# Antibody replacements against an HPt domain-containing protein

The target is an HPt domain-containing protein from Novosphingobium lindaniclasticum.

Target sequence: MVTEARDPFAAVRARFVDRLIDDRATLAKEDALSNDAAKVTAHRLAGLAGTLGYTEVSLAAKALEALLMDKGSVTPEAGEARDLLLEQIDLLLSQ

Starting antibody Fv, numbered sequentially along its heavy (H:) and light (L:) chains: VH: EVQLVESGGGLVQPGGSLRLSCAASGYTFSVNPINWVRQAPGKGLEWVGRIIQFLDSTQYSGKFKGRFTISADTSKNTAYLQMNSLRAEDTAVYYCARPKPDAGLSLIVWGQGTLVTVSS VL: DIQMTQSPSSLSASVGDRVTITCRSSQSIKIYNGKNNLEWYQQKPGKAPKLLIYKTSNLQSGVPSRFSGSGSGTDFTLTISSLQPEDFATYYCFQNKLGQRTFGQGTKVEIK

Predicted complex (target, then binder):
Amino acid sequence: MVTEARDPFAAVRARFVDRLIDDRATLAKEDALSNDAAKVTAHRLAGLAGTLGYTEVSLAAKALEALLMDKGSVTPEAGEARDLLLEQIDLLLSQ
Amino acid sequence: EVQLVESGGGLVQPGGSLRLSCAASGYTFSVNPINWVRQAPGKGLEWVGRIIQFLDSTQYSGKFKGRFTISADTSKNTAYLQMNSLRAEDTAVYYCARPKPDAGLSLIVWGQGTLVTVSS
Amino acid sequence: DIQMTQSPSSLSASVGDRVTITCRSSQSIKIYNGKNNLEWYQQKPGKAPKLLIYKTSNLQSGVPSRFSGSGSGTDFTLTISSLQPEDFATYYCFQNKLGQRTFGQGTKVEIK
Repeated sequence: MVTEARDPFAAVRARFVDRLIDDRATLAKEDALSNDAAKVTAHRLAGLAGTLGYTEVSLAAKALEALLMDKGSVTPEAGEARDLLLEQIDLLLSQ
Repeated sequence: EVQLVESGGGLVQPGGSLRLSCAASGYTFSVNPINWVRQAPGKGLEWVGRIIQFLDSTQYSGKFKGRFTISADTSKNTAYLQMNSLRAEDTAVYYCARPKPDAGLSLIVWGQGTLVTVSS
Repeated sequence: DIQMTQSPSSLSASVGDRVTITCRSSQSIKIYNGKNNLEWYQQKPGKAPKLLIYKTSNLQSGVPSRFSGSGSGTDFTLTISSLQPEDFATYYCFQNKLGQRTFGQGTKVEIK
């Protein structure tokens, strides 16, 4: 009955979810992968989603971040990682 | 050029087991999911499941859960479909398919299929 | 699983005819941003399926413009505006909303 009130990450989790729609929009833009905003968003999601227990979002965000940091230009693999991250976000938001 | 080639099909008795392979070429390891789709003779397409290798994540149609297992060996660019307790209704051509980048994980690259026949 | 029901199961039409195939889902496949991950595939005998339409209405590269898709929520349509002889095939809708994916049962198009 009070278990949810004792979640030490409840406020952080709620704010994370509230922002996730905007994060998804940033990542879904046509030019997202050639834009620093996608890299910044992926970095933030990788760290925070992992801390909050959203493992699939975190792992997909880490993969995207790594691909954007390791390449001087956008690669097909980065496009695949972005699509997978969008799907994991959509699954989370659909619950 | 990206290609997928299924192998391992053949004739098997009811109750038997068979492992199919989906070998990918023309690209290196990627975040790329591999889907399995089957089609019984004269029937429609059925999605079996997929594996997302770097997430160690598998998903299955509820129809096949418990009998079929999808795995991958990323060092060989190969996905597998392990089929157990086979029944006559599992007779089908089995395809593997992967998505195209930036197309919403739609299935753009397909193999030519491998036939599994379950018959006594 | 979300069930996808196509209508009709088969049809015969003449070259030049407008052909419409519908696909209905057992529940809405709309995701939170109002979009629908609904795809259409063409399959000719003895061949693997070929992607025609993704995200409800986006035409895949190399697919003729006589193909179009529309719909939202539970009701979706594939239209061939002027049927050609090479369009003899079976057509499948495919939903891609969540971790579970589902094909429709197919619509066979025969050309007279």

Every structure and outcome here is predicted, and none is measured.

## H:p.Phe54Tyr

Problem: What is the expected affinity change for H:p.Phe54Tyr relative to the template, the best design so far?

Solution: A decrease, so the starting design remains the template. In CDR-H2, H:Phe54 rests against target Ala60, Ala63 and Leu84. Tyrosine keeps these and adds Leu59, but H:Val31 loses target Ala81. A hydroxyl may suit this nonpolar patch poorly.

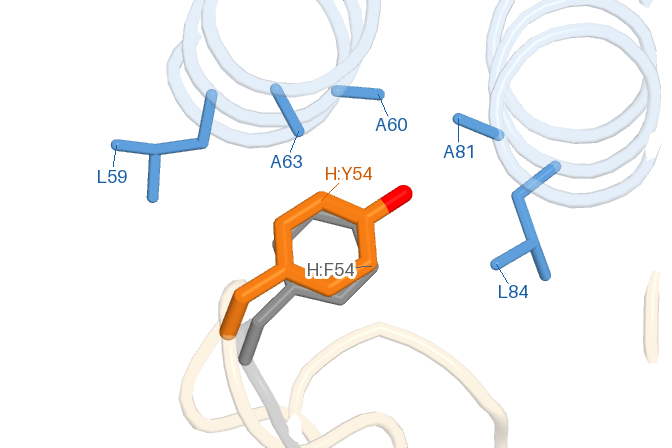
H:p.Phe54Tyr near target Leu59, Ala60, Ala63 and Leu84, with the old side chain gray, the new orange and the target blue. In every panel, a dashed line is a polar contact in that particular model; a bond that most other predictions lack is treated as absent in the text.

## H:p.Ser30Asn + H:p.Asn32Lys

Problem: Is H:p.Ser30Asn + H:p.Asn32Lys predicted to bind less or more avidly than the template?

Solution: Less avidly. In CDR-H1, H:Ser30 has no lasting contact, while H:Asn32 hydrogen-bonds to target Glu80. Lysine offers a complementary charge but may be too long. The variant cannot be placed reliably, and neither replacement can be singled out.

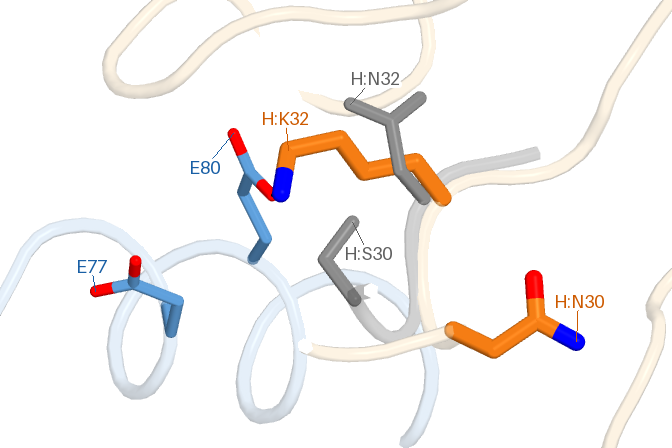
H:p.Ser30Asn + H:p.Asn32Lys near target Glu77 and Glu80.

## H:p.Leu105Lys

Problem: How does predicted binding shift, if at all, with H:p.Leu105Lys?

Solution: It shifts downward. H:Leu105 in CDR-H3 lies against target Asp83, Leu84 and Glu87, whereas lysine holds no contact. Despite the surrounding acids, this position seems to need nonpolar packing.

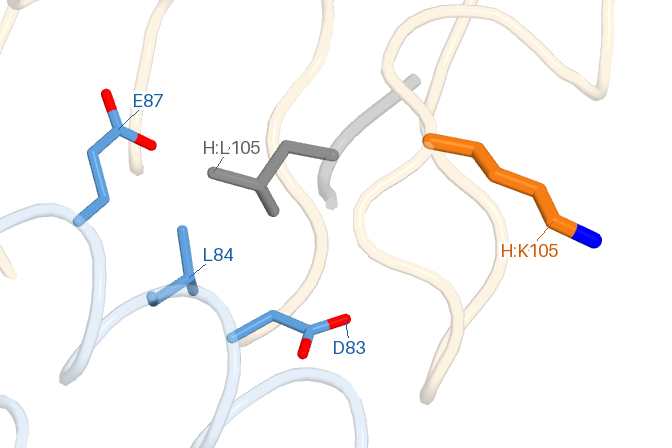
H:p.Leu105Lys near target Asp83, Leu84 and Glu87.

## H:p.Pro101Leu

Problem: Would H:p.Pro101Leu be preferred over the template for engaging the target?

Solution: No, the template is predicted to bind far better. H:Pro101 in CDR-H3 nestles against target Pro76, Gly79 and Glu80. With leucine no dependable pose emerges, perhaps because this close approach leaves no room for a longer side chain.

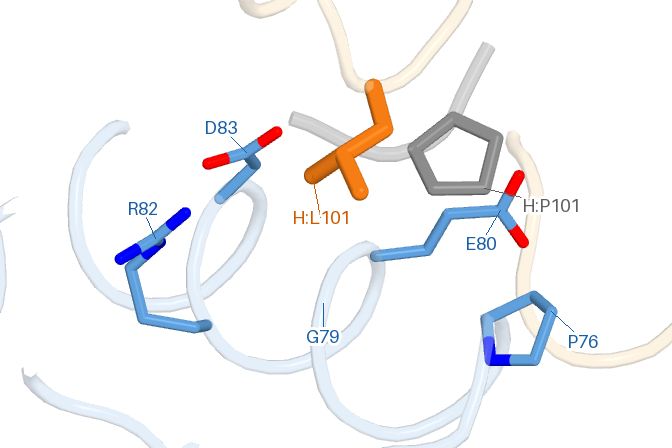
H:p.Pro101Leu near target Pro76, Gly79 and Glu80.

## H:p.Asp102Ser + L:p.Lys97His

Problem: If we introduce H:p.Asp102Ser + L:p.Lys97His, should we expect improvement?

Solution: No, expect a large decline. H:Asp102 forms a salt bridge with target Arg82 and a backbone hydrogen bond to Asp83, despite that residue's like charge. L:Lys97 in CDR-L3 has no stable contact. Removing the bridge is a plausible cause, but the variant's pose is uncertain and the replacements are not separated.

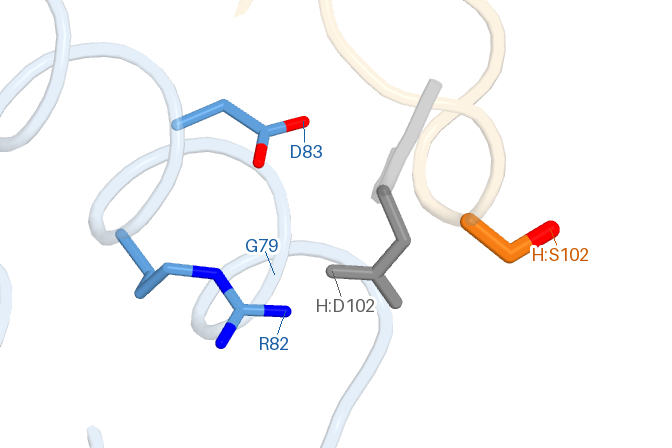
H:p.Asp102Ser overlaid on the earlier pose, near target Arg82 and Asp83.

## H:p.Lys100Tyr

Problem: What affinity change is expected for H:p.Lys100Tyr?

Solution: An increase, and this variant becomes the template. H:Lys100 in CDR-H3 only grazes target Asp83. Tyrosine also brushes Pro76 and Glu80, while H:Phe54 gains target Leu59. The ring may help seat the loop, though such light contacts explain little.

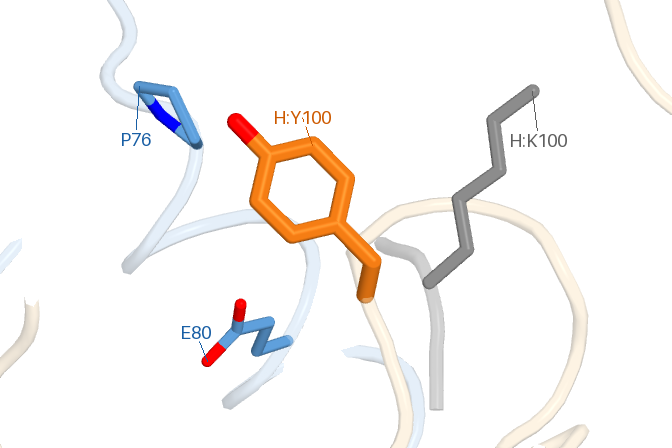
H:p.Lys100Tyr near target Pro76 and Glu80.

## H:p.Leu55Val + L:p.Tyr32Glu

Problem: Should H:p.Leu55Val + L:p.Tyr32Glu bind less or more avidly than the template?

Solution: Far less avidly, by prediction. H:Leu55 in CDR-H2 meets target Glu56, Leu59 and Gln88. L:Tyr32 in CDR-L1 hydrogen-bonds to target Arg24 and Asp90 and leans on Asp90 and Leu93. The variant has no reliable pose. Valine's shorter reach and glutamate's repulsion of Asp90 could each contribute.

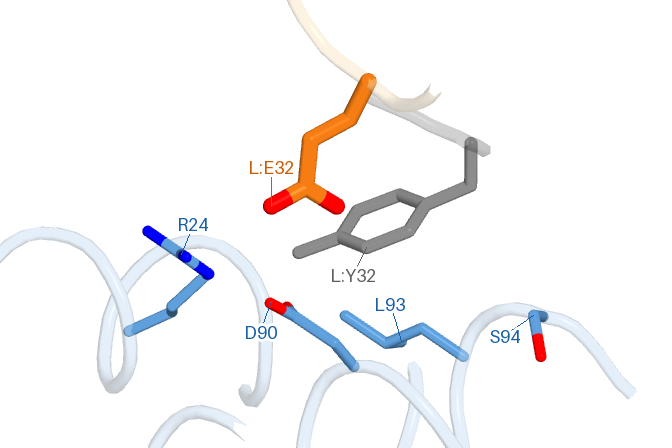
L:p.Tyr32Glu near target Arg24, Asp90 and Leu93.

## H:p.Tyr100Thr

Problem: Which way, if any, does modelled binding shift with H:p.Tyr100Thr?

Solution: Downward. Threonine still skims target Glu80 and Asp83 but no longer reaches Pro76. Together with the lysine comparison, this suggests that the ring's touch on proline is useful.

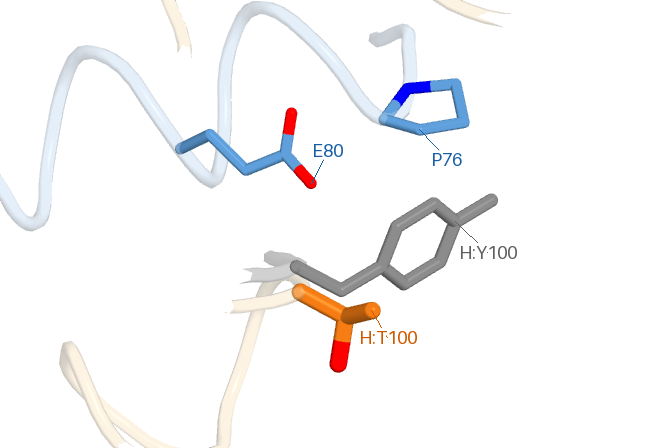
H:p.Tyr100Thr near target Pro76 and Glu80.

## L:p.Asn96Tyr

Problem: Would L:p.Asn96Tyr be preferred over the template?

Solution: No, the template is predicted to bind better. L:Asn96 in CDR-L3 has no persistent contact, and tyrosine merely grazes target Glu87. L:Tyr32 gains packing with target Arg24, but H:Pro101 loses Gly79 and Glu80, and H:Leu105 loses Glu87. The added bulk may displace CDR-H3.

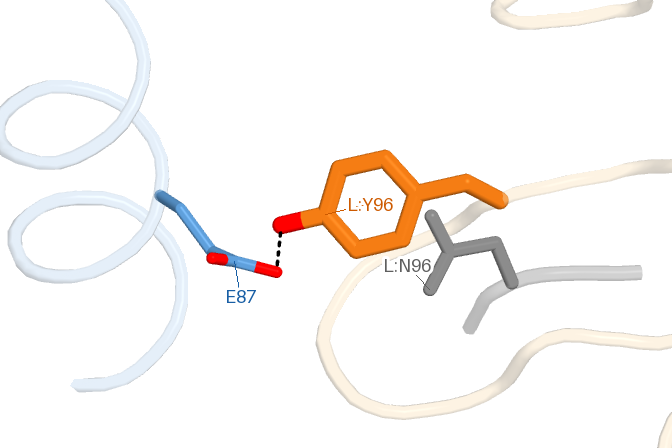
L:p.Asn96Tyr near target Glu87.

## L:p.Tyr32Arg

Problem: Should we expect L:p.Tyr32Arg to improve the binder?

Solution: No, expect a steep decline. Arginine gives up tyrosine's hydrogen bonds to target Arg24 and Asp90, instead lying against Arg24 and Leu93 and bonding to the Leu93 backbone. H:Phe54, H:Leu55 and H:Pro101 also lose packing. A positive charge beside Arg24 is probably unfavorable.

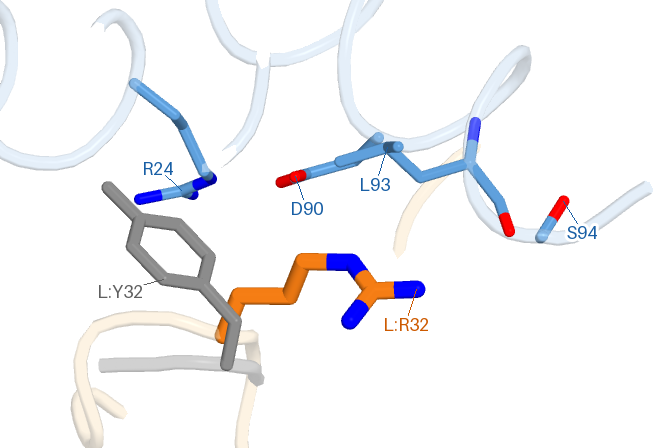
L:p.Tyr32Arg near target Arg24, Asp90 and Leu93, with the old binder overlaid on the new pose.

## H:p.Pro99Asp + L:p.Ile31Tyr

Problem: What is the expected affinity change for H:p.Pro99Asp + L:p.Ile31Tyr?

Solution: A large decrease. H:Pro99 in CDR-H3 lightly touches target Glu80, as L:Ile31 in CDR-L1 does target Asp90. No trustworthy pose remains. Aspartate might repel Glu80 or loosen the loop, and tyrosine might crowd its site.

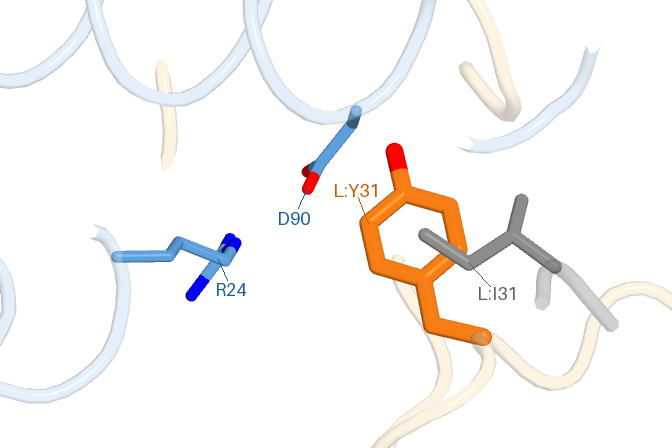
L:p.Ile31Tyr near target Arg24 and Asp90.

## H:p.Pro99Arg + L:p.Arg101Thr

Problem: Is H:p.Pro99Arg + L:p.Arg101Thr predicted to bind less or more avidly?

Solution: Much less avidly. Threonine cannot reproduce the salt bridge from L:Arg101 in CDR-L3 to target Glu87. Arginine at H:99 could complement target Glu80 but sacrifices proline's rigidity. The pose is unresolved, and either replacement could be responsible.

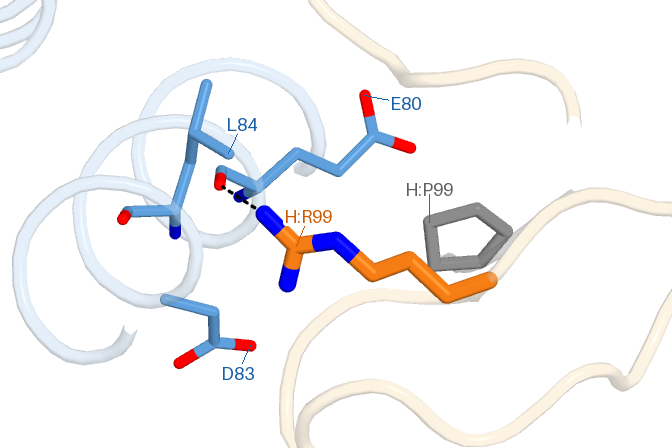
H:p.Pro99Arg near target Glu80, Asp83 and Leu84.

## H:p.Ile52Leu + L:p.Arg101His

Problem: How does computed binding shift, if at all, with H:p.Ile52Leu + L:p.Arg101His?

Solution: Sharply downward. Leucine at H:52 in CDR-H2 preserves the contact with target Leu84, but histidine loses the Glu87 salt bridge. H:Phe54, H:Pro101 and H:Leu105 each shed a contact, while L:Tyr32 gains packing with target Arg24. The missing bridge is the likelier cause, though it is not tested alone.

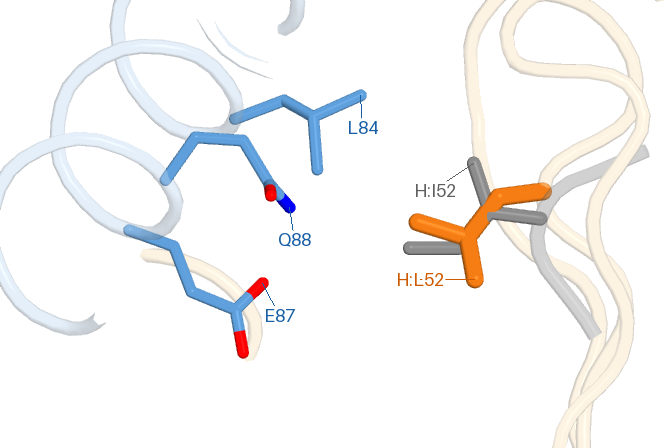
H:p.Ile52Leu near target Leu84, Glu87 and Gln88.

## H:p.Leu55Val + H:p.Asp102Asn

Problem: Would H:p.Leu55Val + H:p.Asp102Asn be preferred for engaging the target?

Solution: No, predicted binding strongly favors the template. Valine shortens the side chain meeting target Glu56, Leu59 and Gln88, and asparagine removes the charge paired with Arg82. Without a credible pose or separate variants, their shares of the loss are unknown.

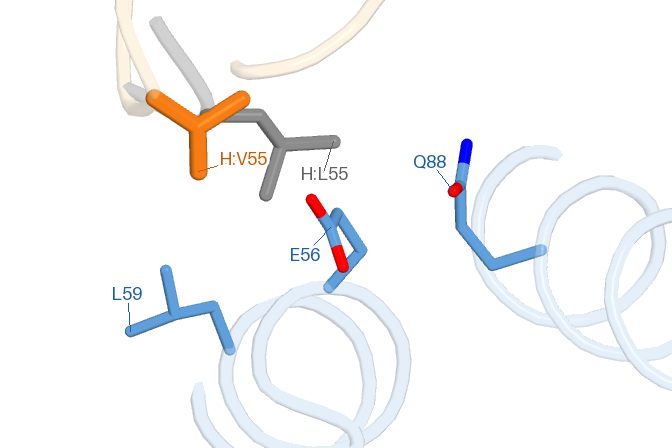
H:p.Leu55Val overlaid on the earlier pose, near target Glu56, Leu59 and Gln88.

## H:p.Asp56Asn + H:p.Pro101Gly

Problem: If we introduce H:p.Asp56Asn + H:p.Pro101Gly, should we expect improvement?

Solution: Yes, improvement is expected, and both enter the template. Neither residue at H:56 in CDR-H2 holds a contact. Glycine trades proline's packing for backbone hydrogen bonds with target Glu80, and H:Tyr100 settles onto Pro76. Glycine supplies an amide hydrogen that proline lacks, without leucine's bulk. Removing a negative charge near this acidic surface may also help, so the credit stays undivided.

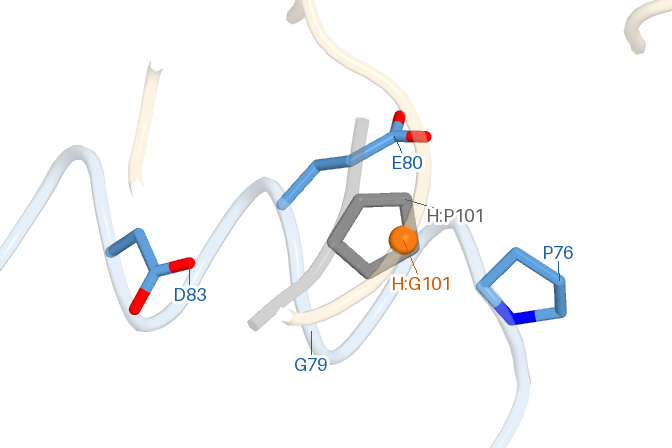
H:p.Pro101Gly near target Pro76, Gly79 and Glu80.

## H:p.Asn32Asp

Problem: What affinity change is expected for H:p.Asn32Asp?

Solution: A large decrease. The hydrogen bond to target Glu80 gives way to neighboring negative charges, and H:Asp102 loses its bridge to target Arg82. Since aspartate closely matches asparagine in shape, charge is the likely cause.

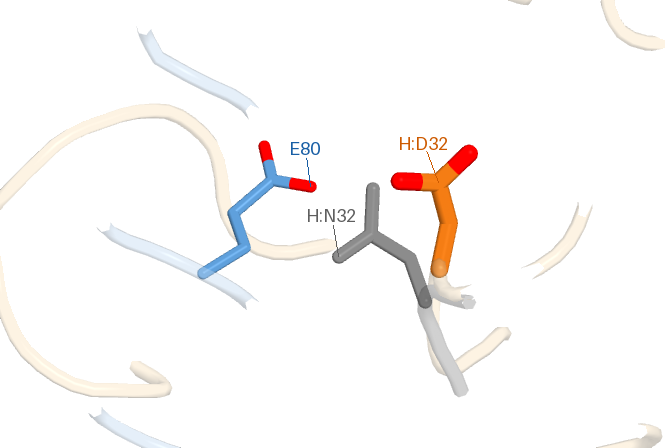
H:p.Asn32Asp near target Glu80.

## H:p.Asn32Ser

Problem: Is H:p.Asn32Ser modelled to bind less or more avidly than the template?

Solution: More avidly, making it the new template. Serine retains the hydrogen bond to target Glu80. H:Thr28 gains packing and hydrogen bonds with target Glu77, although H:Leu105 loses Glu87. A smaller neutral donor may let CDR-H1 approach more closely.

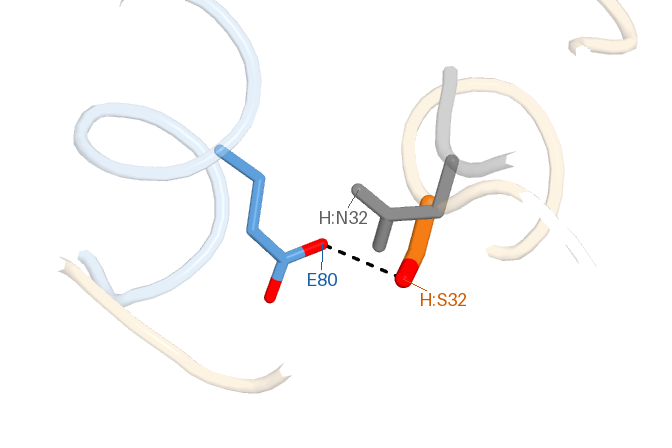
H:p.Asn32Ser near target Glu80.

## L:p.Tyr32Ile

Problem: How does predicted binding shift, if at all, with L:p.Tyr32Ile?

Solution: It hardly shifts, so tyrosine stays. In this template, L:Tyr32 rests on target Ile21 and Leu93, whereas isoleucine just brushes Arg24. That packing appears dispensable, suggesting that the earlier trouble with arginine owes more to its charge than to the missing ring.

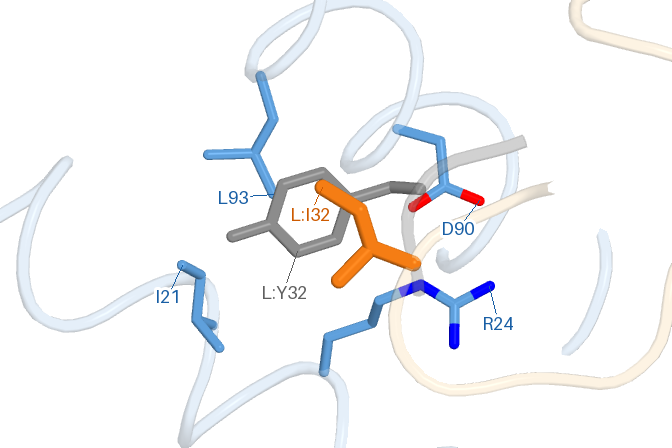
L:p.Tyr32Ile near target Ile21, Arg24 and Leu93.

## The resulting design

The best design carries H:p.Asn32Ser + H:p.Asp56Asn + H:p.Lys100Tyr + H:p.Pro101Gly. It is predicted to bind far better than the start, with a confidently modelled interface.

Final sequence: VH: EVQLVESGGGLVQPGGSLRLSCAASGYTFSVSPINWVRQAPGKGLEWVGRIIQFLNSTQYSGKFKGRFTISADTSKNTAYLQMNSLRAEDTAVYYCARPYGDAGLSLIVWGQGTLVTVSS VL: DIQMTQSPSSLSASVGDRVTITCRSSQSIKIYNGKNNLEWYQQKPGKAPKLLIYKTSNLQSGVPSRFSGSGSGTDFTLTISSLQPEDFATYYCFQNKLGQRTFGQGTKVEIK

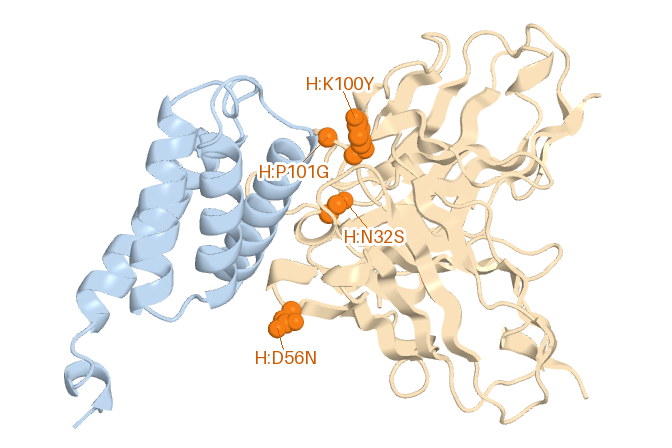
The final complex, with the target pale blue, the binder pale orange and the replaced side chains as orange spheres.

## What this target wants

The predictions favor nonpolar side chains around target Leu84, supplied by H:Pro33, H:Ile52, H:Phe54 and H:Leu105, with H:Phe54 and H:Leu55 also covering Leu59. Charged partners flank this patch: H:Arg98 for target Glu80, H:Asp102 for Arg82, and H:Arg50 and L:Arg101 for Glu87. Every variant replacing H:Asp102 or L:Arg101 fares far worse, though always with a second replacement.

Near target Glu80, the predictions favor a small neutral donor at H:32 and, on paired evidence, glycine at H:101. An aromatic ring at H:100 reaches target Pro76, and L:32 accepts either tyrosine or isoleucine.

They disfavor negative charge at H:32, lysine at H:105, arginine at L:32, a hydroxyl on the H:54 ring, and extra bulk at H:101 or L:96.